Side-chain swaps in a minibinder against a Paramecium tetratricopeptide repeat protein

A tryptophan was the bulkiest residue of the site, a mostly helical patch that also held leucines, serines and lysines. The target was a tetratricopeptide repeat protein from Paramecium, possibly a single domain of it.

Target sequence: MIGKYNDAIIWADKALTRNSKHVNLLYSKADSLKMLGNYNDAIMWADKALMIDQKHVNSLFTKGDSLRMLRQYHEALKLLEQALNFDPNNVFSLYTKGACLQQLSNYSEAIVYYNKAILINPNFQLSKYQKTECEKQLNKKWWWQK

The starting binder, 82 residues long: MTLEERREEKKREFKEYQERFGMSEEADAFLQLYDQADDPEIKEIFEDFFEIFKALLEKHPDDPEYVKAFIDRILKFVEEVQ

A model of the two together, with the target as the first chain:
Amino acid sequence: MIGKYNDAIIWADKALTRNSKHVNLLYSKADSLKMLGNYNDAIMWADKALMIDQKHVNSLFTKGDSLRMLRQYHEALKLLEQALNFDPNNVFSLYTKGACLQQLSNYSEAIVYYNKAILINPNFQLSKYQKTECEKQLNKKWWWQK
Amino acid sequence: MTLEERREEKKREFKEYQERFGMSEEADAFLQLYDQADDPEIKEIFEDFFEIFKALLEKHPDDPEYVKAFIDRILKFVEEVQ
């Protein structure tokens, strides 16, 4: 009985290891395509990874960021929210959600997510820069109202 | 040309190209993973990476360390067990 349980555990570990390597390979291809600017292909390969592991945060982020680069901001937000549901402290997903909101002119809300990214990584200069740009837009609105 | 001959030619070209940018160790590690892959679909994905890494080096000719760091990250993700 104990020997049979050990064999099943070893077999299950091998299967989990194979699936993880497969998901990571598919994700890595999606991320590479995103880096090349091939956003539609990046989405296709991120979806292949998500078919194996629907909770794979890096693939959710890669799909969401690729959608943002295609200017599909509402669709990107849906994926980034899923990524943040599974990893609420994912700095890149927080930043990218802020960037989507900024492009939708939701400056106050974008600042909330940029601040969350800065809280987790205080050296995140891009988030600090974009937060300042959002603040400038809010200050322009205040002036025009007067 | 047989499938195996085509694969060996792709591996040699990949290795030679990465060597031009000082990435011989990274190329060797990547090729070990390629050789270990039994699934033809997975081997094809690795072969697609040969072209992707070449394209990244062409896009960033003055920053090969960026591409080296990217290859190293992929190696870690593929080898790690979670």

Every structure and outcome here came from computation, and no affinity was measured. Each mutant was built on, and compared with, the parent sequence, meaning the best design up to that point. Residues belong to the binder unless assigned to the target.

Mutant 1. F49N and F77Y made helix 3 and helix 4 more polar. The starting binder had no reliable placement on the target, so neither phenylalanine had known partners. The mutant was predicted to perform worse than the parent sequence and was dropped. It too lacked a reliable placement, leaving no contacts to explain the result.

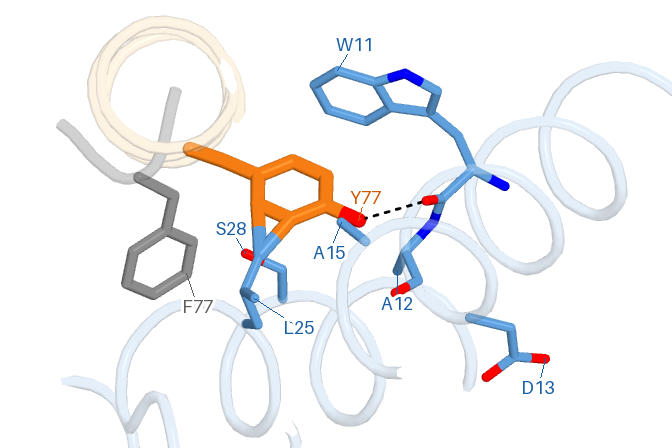
F77Y near target Trp11, Leu25 and Ser28, with the old binder overlaid on the new pose, the old side chain gray, the new one orange and target residues blue. Throughout, dashed lines are the polar contacts of just the one model drawn; the text goes by what most predictions agree on, which may be fewer bonds.

Mutant 2. K59W replaced a charge on helix 3 with a large ring, and F70L removed a ring from helix 4. Neither old residue had assignable contacts. The swaps reduced predicted affinity and were discarded. The binding mode remained uncertain, and their effects could not be separated.

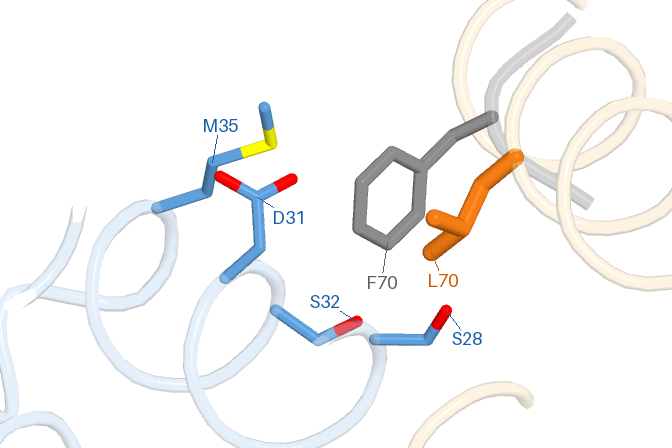
F70L beside target Ser28, Asp31, Ser32 and Met35.

Mutant 3. D48E lengthened an acidic side chain on helix 3, where Asp48 had no established partner. This swap tended to worsen modelled binding and was not kept. The charge was unchanged, and with no trustworthy pose the cause stayed unclear.

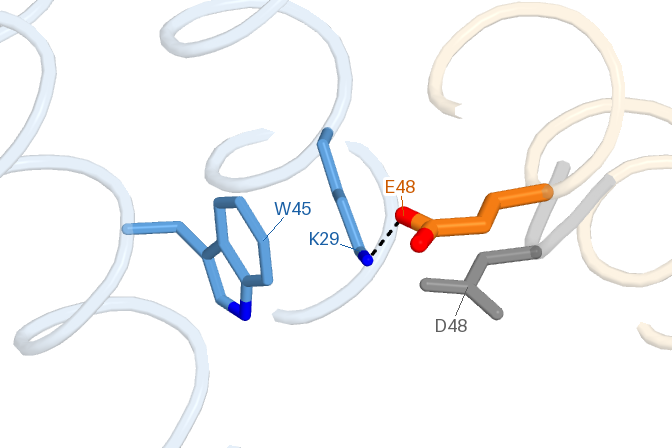
D48E with target Lys29 and Trp45.

Mutant 4. Y66R and F70H exchanged two aromatic residues on helix 4, both without defined contacts, for more polar ones. The prediction was a large improvement, and this mutant became the parent sequence. The binder now docked convincingly. Arg66 lay against target Met35, while His70 packed on target Asp31, Ser32 and Met35 and hydrogen-bonded to that serine. Histidine keeps a flat ring but adds nitrogens that can pair with a hydroxyl, which may have helped fix the pose. Neither swap was tested alone, so the credit was shared.

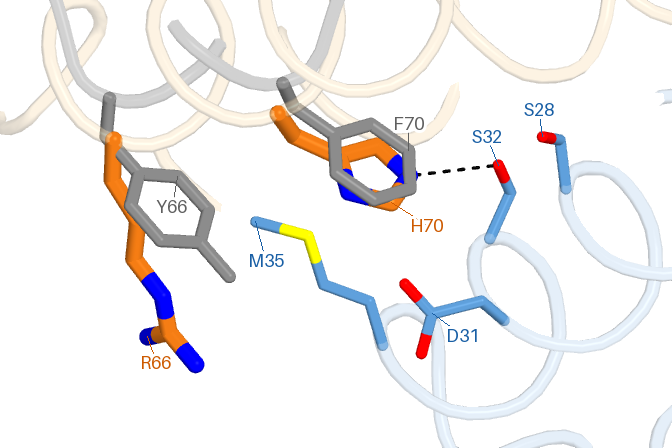
F70H and Y66R with target Ser28, Asp31, Ser32 and Met35.

Mutant 5. F49L and L56S shrank two side chains on helix 3. Phe49 had rested on target Leu25, Ser28 and Lys29, and Leu56 on target Met35 and Leu36. The mutant was a drop, predicted to bind far worse. The well-defined pose disappeared. A small polar serine would cover methionine and leucine poorly, but this pair alone could not show which swap was responsible.

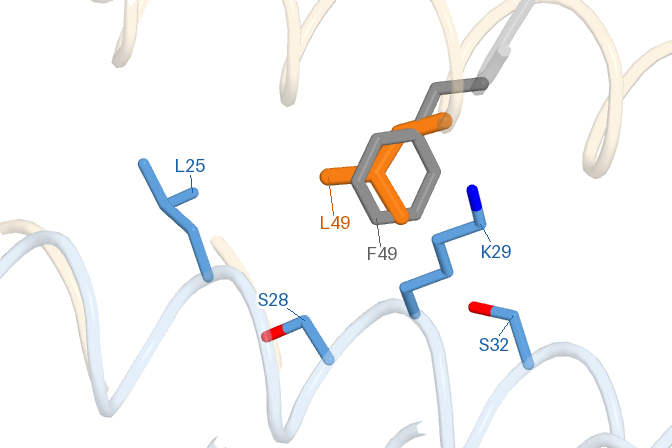
F49L among target Leu25, Ser28, Lys29 and Ser32.

Mutant 6. V81T and Q82N altered the C-terminal tail. Val81 had only grazed target Thr17, Ser20 and Lys21, and Gln82 had brushed target Thr17. The mutant was computed to perform on a par with the parent sequence, which stayed. Thr81 settled against target Ser20 and Lys21, and Asn82 lightly touched target Thr17 and Lys21. Such modest changes at a polar rim probably mattered little.

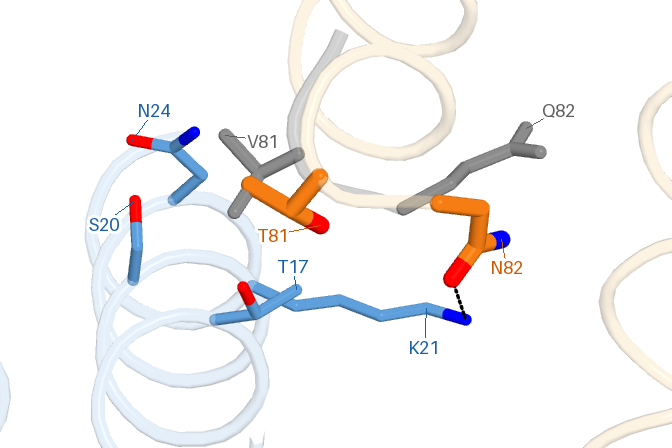
V81T and Q82N near target Thr17, Ser20, Lys21 and Asn24.

Mutant 7. D48F put a ring on helix 3 where Asp48 had packed against target Lys29 and formed a salt bridge with it. The swap sharply reduced predicted affinity and was rejected. Phe48 still touched the lysine but could not pair with its charge. Ile52 also lost contact with that lysine, and Phe77 lost a backbone hydrogen bond to target Asn24. The salt bridge probably helped hold the binder in register. The earlier D48E had kept the charge, but without a reliable pose it said little about this pairing.

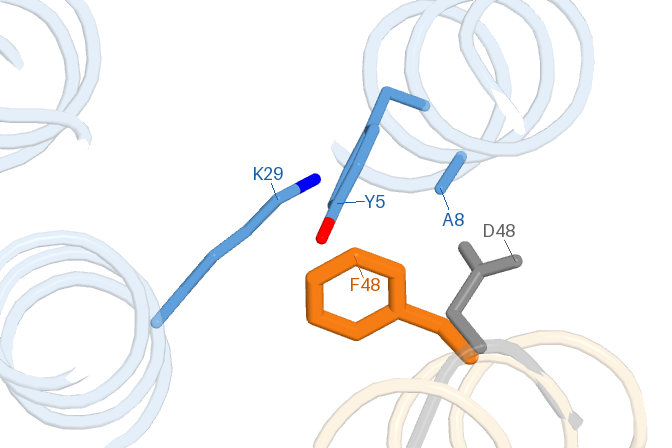
D48F with target Tyr5, Ala8 and Lys29, the old binder overlaid on the new pose.

Mutant 8. I42N placed an amide early in helix 3, where Ile42 had packed on target His22 and Leu25. It tended to improve predicted binding and was carried into the parent sequence. Asn42 kept the leucine contact and hydrogen-bonded to the histidine, which isoleucine's side chain cannot do. Elsewhere, Asp38 gained a salt bridge with target Arg18, Glu41 met target His22, and Gln82 met target Lys21. A polar residue apparently suited this polar end of the site and let its neighbours settle closer.

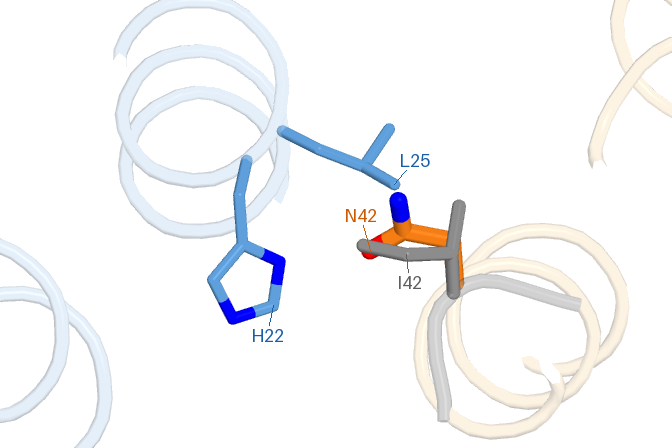
I42N beside target His22 and Leu25.

Mutant 9. F53Y added a hydroxyl to a helix 3 ring that had only skimmed target Ser32. The computed result was a large regression, and the swap was set aside. No dependable pose remained. So faint a contact could hardly explain this; Phe53 may instead have packed within the binder, where a buried hydroxyl would be costly.

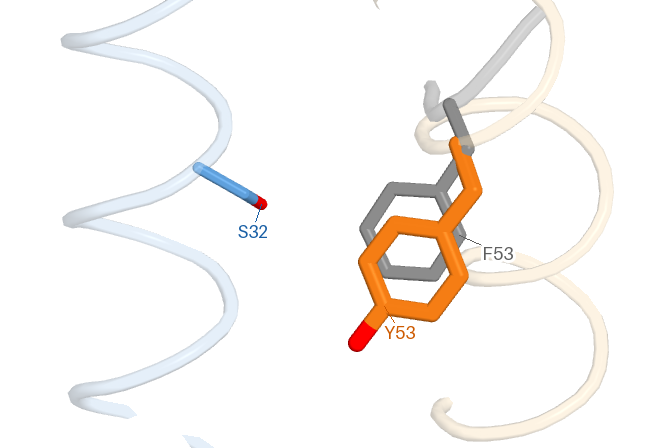
F53Y near target Ser32.

Mutant 10. F53W enlarged the same ring beside target Ser32, and R66P replaced the helix 4 arginine that had leaned on target Met35. This was another drop, with far weaker binding expected. The placement again became uncertain. Tryptophan may have crowded the binder's interior, and proline, lacking a backbone NH, may have disturbed the helix. Either could have sufficed.

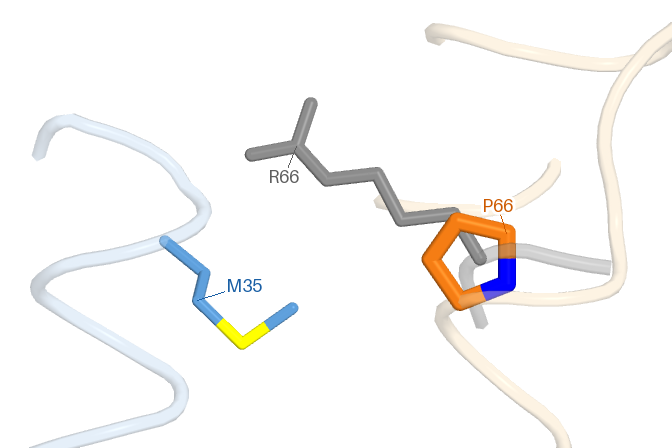
R66P next to target Met35.

Mutant 11. I52L moved a side-chain branch on helix 3, where Ile52 had packed on target Lys29 and Leu33. The mutant was predicted to perform worse than the parent sequence and was not retained. Leu52 touched target Ser32 instead. Leu56 also reached that serine, while His60 and His70 gained hydrogen bonds to the target's Met35 backbone and Asp31, respectively. However, His70 stopped packing on target Ser32, Asn42 left target Leu25, and the bridge from Asp38 to target Arg18 broke. Isoleucine's shape seemed to set a better register, whose loss the new bonds did not offset.

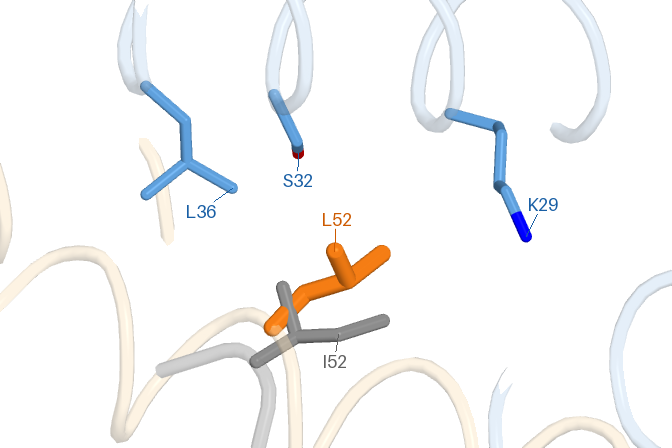
I52L with target Lys29, Ser32 and Leu36, the old binder overlaid on the new pose.

Mutant 12. I74F enlarged a helix 4 residue that had sat against target Ser28. The swap was about neutral for predicted affinity, so Ile74 stayed. Phe74 touched the same serine, and Val81 gained target Asn24. Meanwhile Asp38, Glu41 and Phe49 lost target Arg18, His22 and Leu25, respectively. The position seemed to have room for a ring without profiting from one.

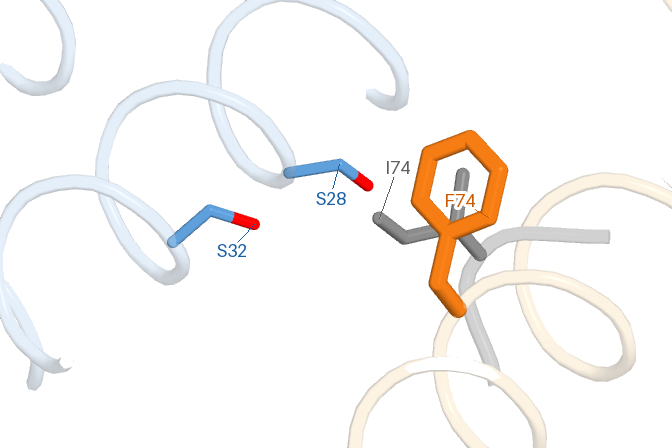
I74F with target Ser28 and Ser32.

Mutant 13. I45F introduced a ring on helix 3, where Ile45 had nestled against target Leu25, Leu26 and Trp45. It tended to worsen modelled binding greatly and was discarded. Phe45 kept all three partners and added target Lys29. Asp39 gained a salt bridge to target Arg18, and Ile52 reached target Leu36. Yet Glu41 lost target His22, and both Asn42 and Phe49 lost target Leu25. The larger side chain probably propped its neighbours away from the surface.

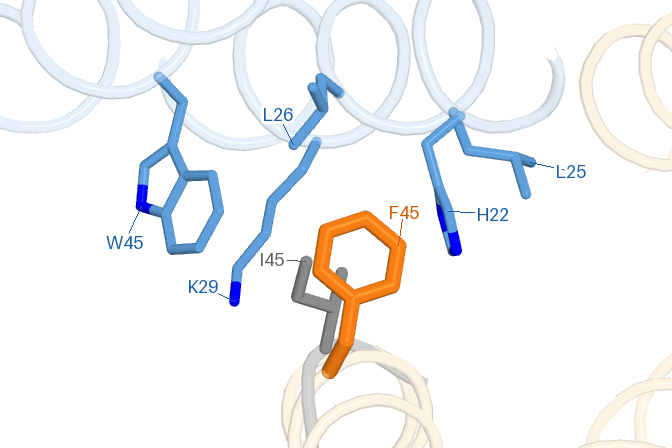
I45F among target His22, Leu25, Leu26, Lys29 and Trp45.

Mutant 14. F49G removed the helix 3 side chain that had covered target Leu25, Ser28 and Lys29. The prediction was a steep regression, and the parent sequence stood. The binder no longer docked reliably. Glycine likely left a gap in the middle of the interface and loosened the helix as well.

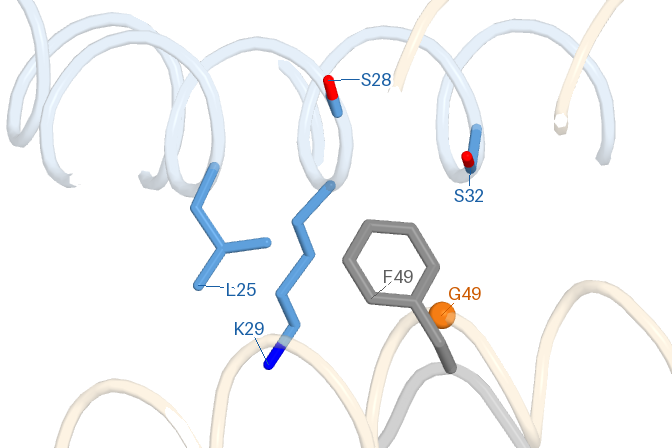
F49G with target Leu25, Ser28, Lys29 and Ser32, the mutant overlaid on the earlier design's pose.

Mutant 15. F53S put a small polar residue in place of the ring that had skimmed target Ser32. The mutant was dropped, its predicted binding far worse. Ser53 made no consistent target contact, Phe49 lost target Leu25, and the salt bridge to target Arg18 passed from Asp38 to Asp39. Together with the tyrosine result, this suggested that Phe53 supported the binding face through a close nonpolar fit within the binder.

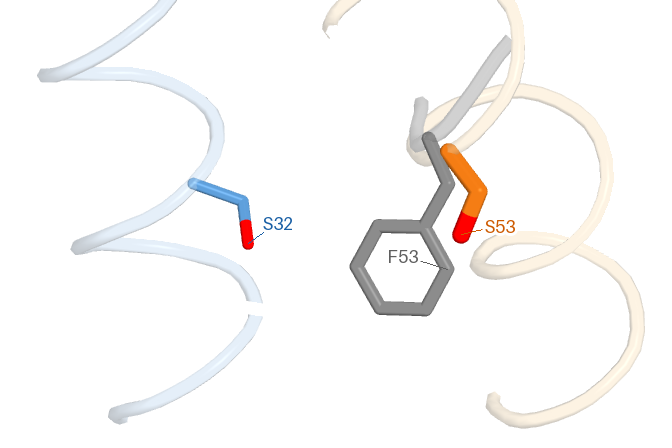
F53S near target Ser32.

Mutant 16. F49L, this time alone, trimmed the residue that had packed on target Leu25, Ser28 and Lys29. The mutant was predicted to perform better than the parent sequence and replaced it. Leu49 kept target Ser28 and Lys29 but not Leu25, and Gln82 lost target Lys21, so the contacts did not explain the gain. Leucine may simply have fitted more easily while preserving the nonpolar bulk that glycine lacked. The result also pointed to L56S as the likely liability in mutant 5, although that earlier background still had Ile42.

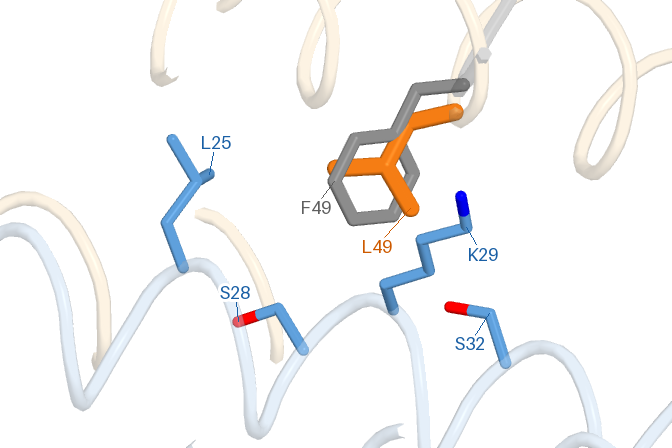
F49L alone, among target Leu25, Ser28, Lys29 and Ser32.

Mutant 16 was the best design overall. It carried I42N, F49L, Y66R and F70H, had a confidently modelled interface, and was predicted to bind far better than the starting binder.

Final sequence: MTLEERREEKKREFKEYQERFGMSEEADAFLQLYDQADDPENKEIFEDLFEIFKALLEKHPDDPERVKAHIDRILKFVEEVQ

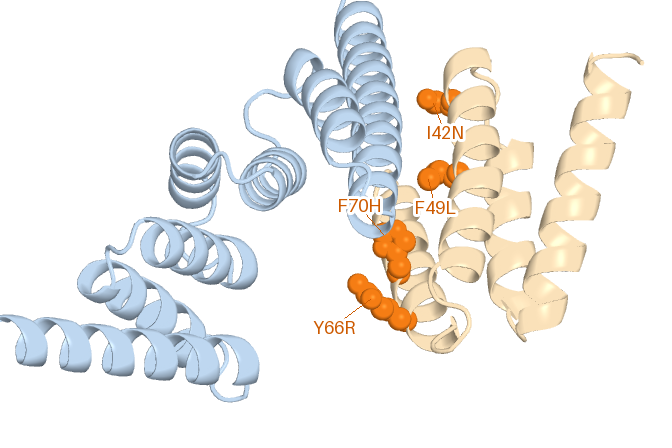
The whole final complex, with the target pale blue, the binder pale orange and the side chains that differ from the start as orange spheres.

The predictions favored two binder helices, 3 and 4, with aliphatic side chains of moderate size along helix 3. Ile45 covered target Leu25, Leu26 and Lys29; Leu49 met target Ser28 and Lys29; Ile52 met target Lys29, Ser32 and Leu33; and Leu56 covered target Met35 and Leu36. Phe46 and Val78 also packed on target Leu25, and Phe77 on target Tyr27 and Asn58, though none of these was tested alone.

Around that core, the models favored matched polar partners: Asp48 for target Lys29, Asn42 for target His22, and the pair of His70 and Arg66 for target Asp31, Ser32 and Met35. Asp38 added a salt bridge to target Arg18. Position 74 and the tail tolerated the swaps tried. The predictions argued against a ring at 45 or 48, glycine at 49, leucine at 52 and probably serine at 56, and they favored leaving Phe53 in place despite its slight contact with the target.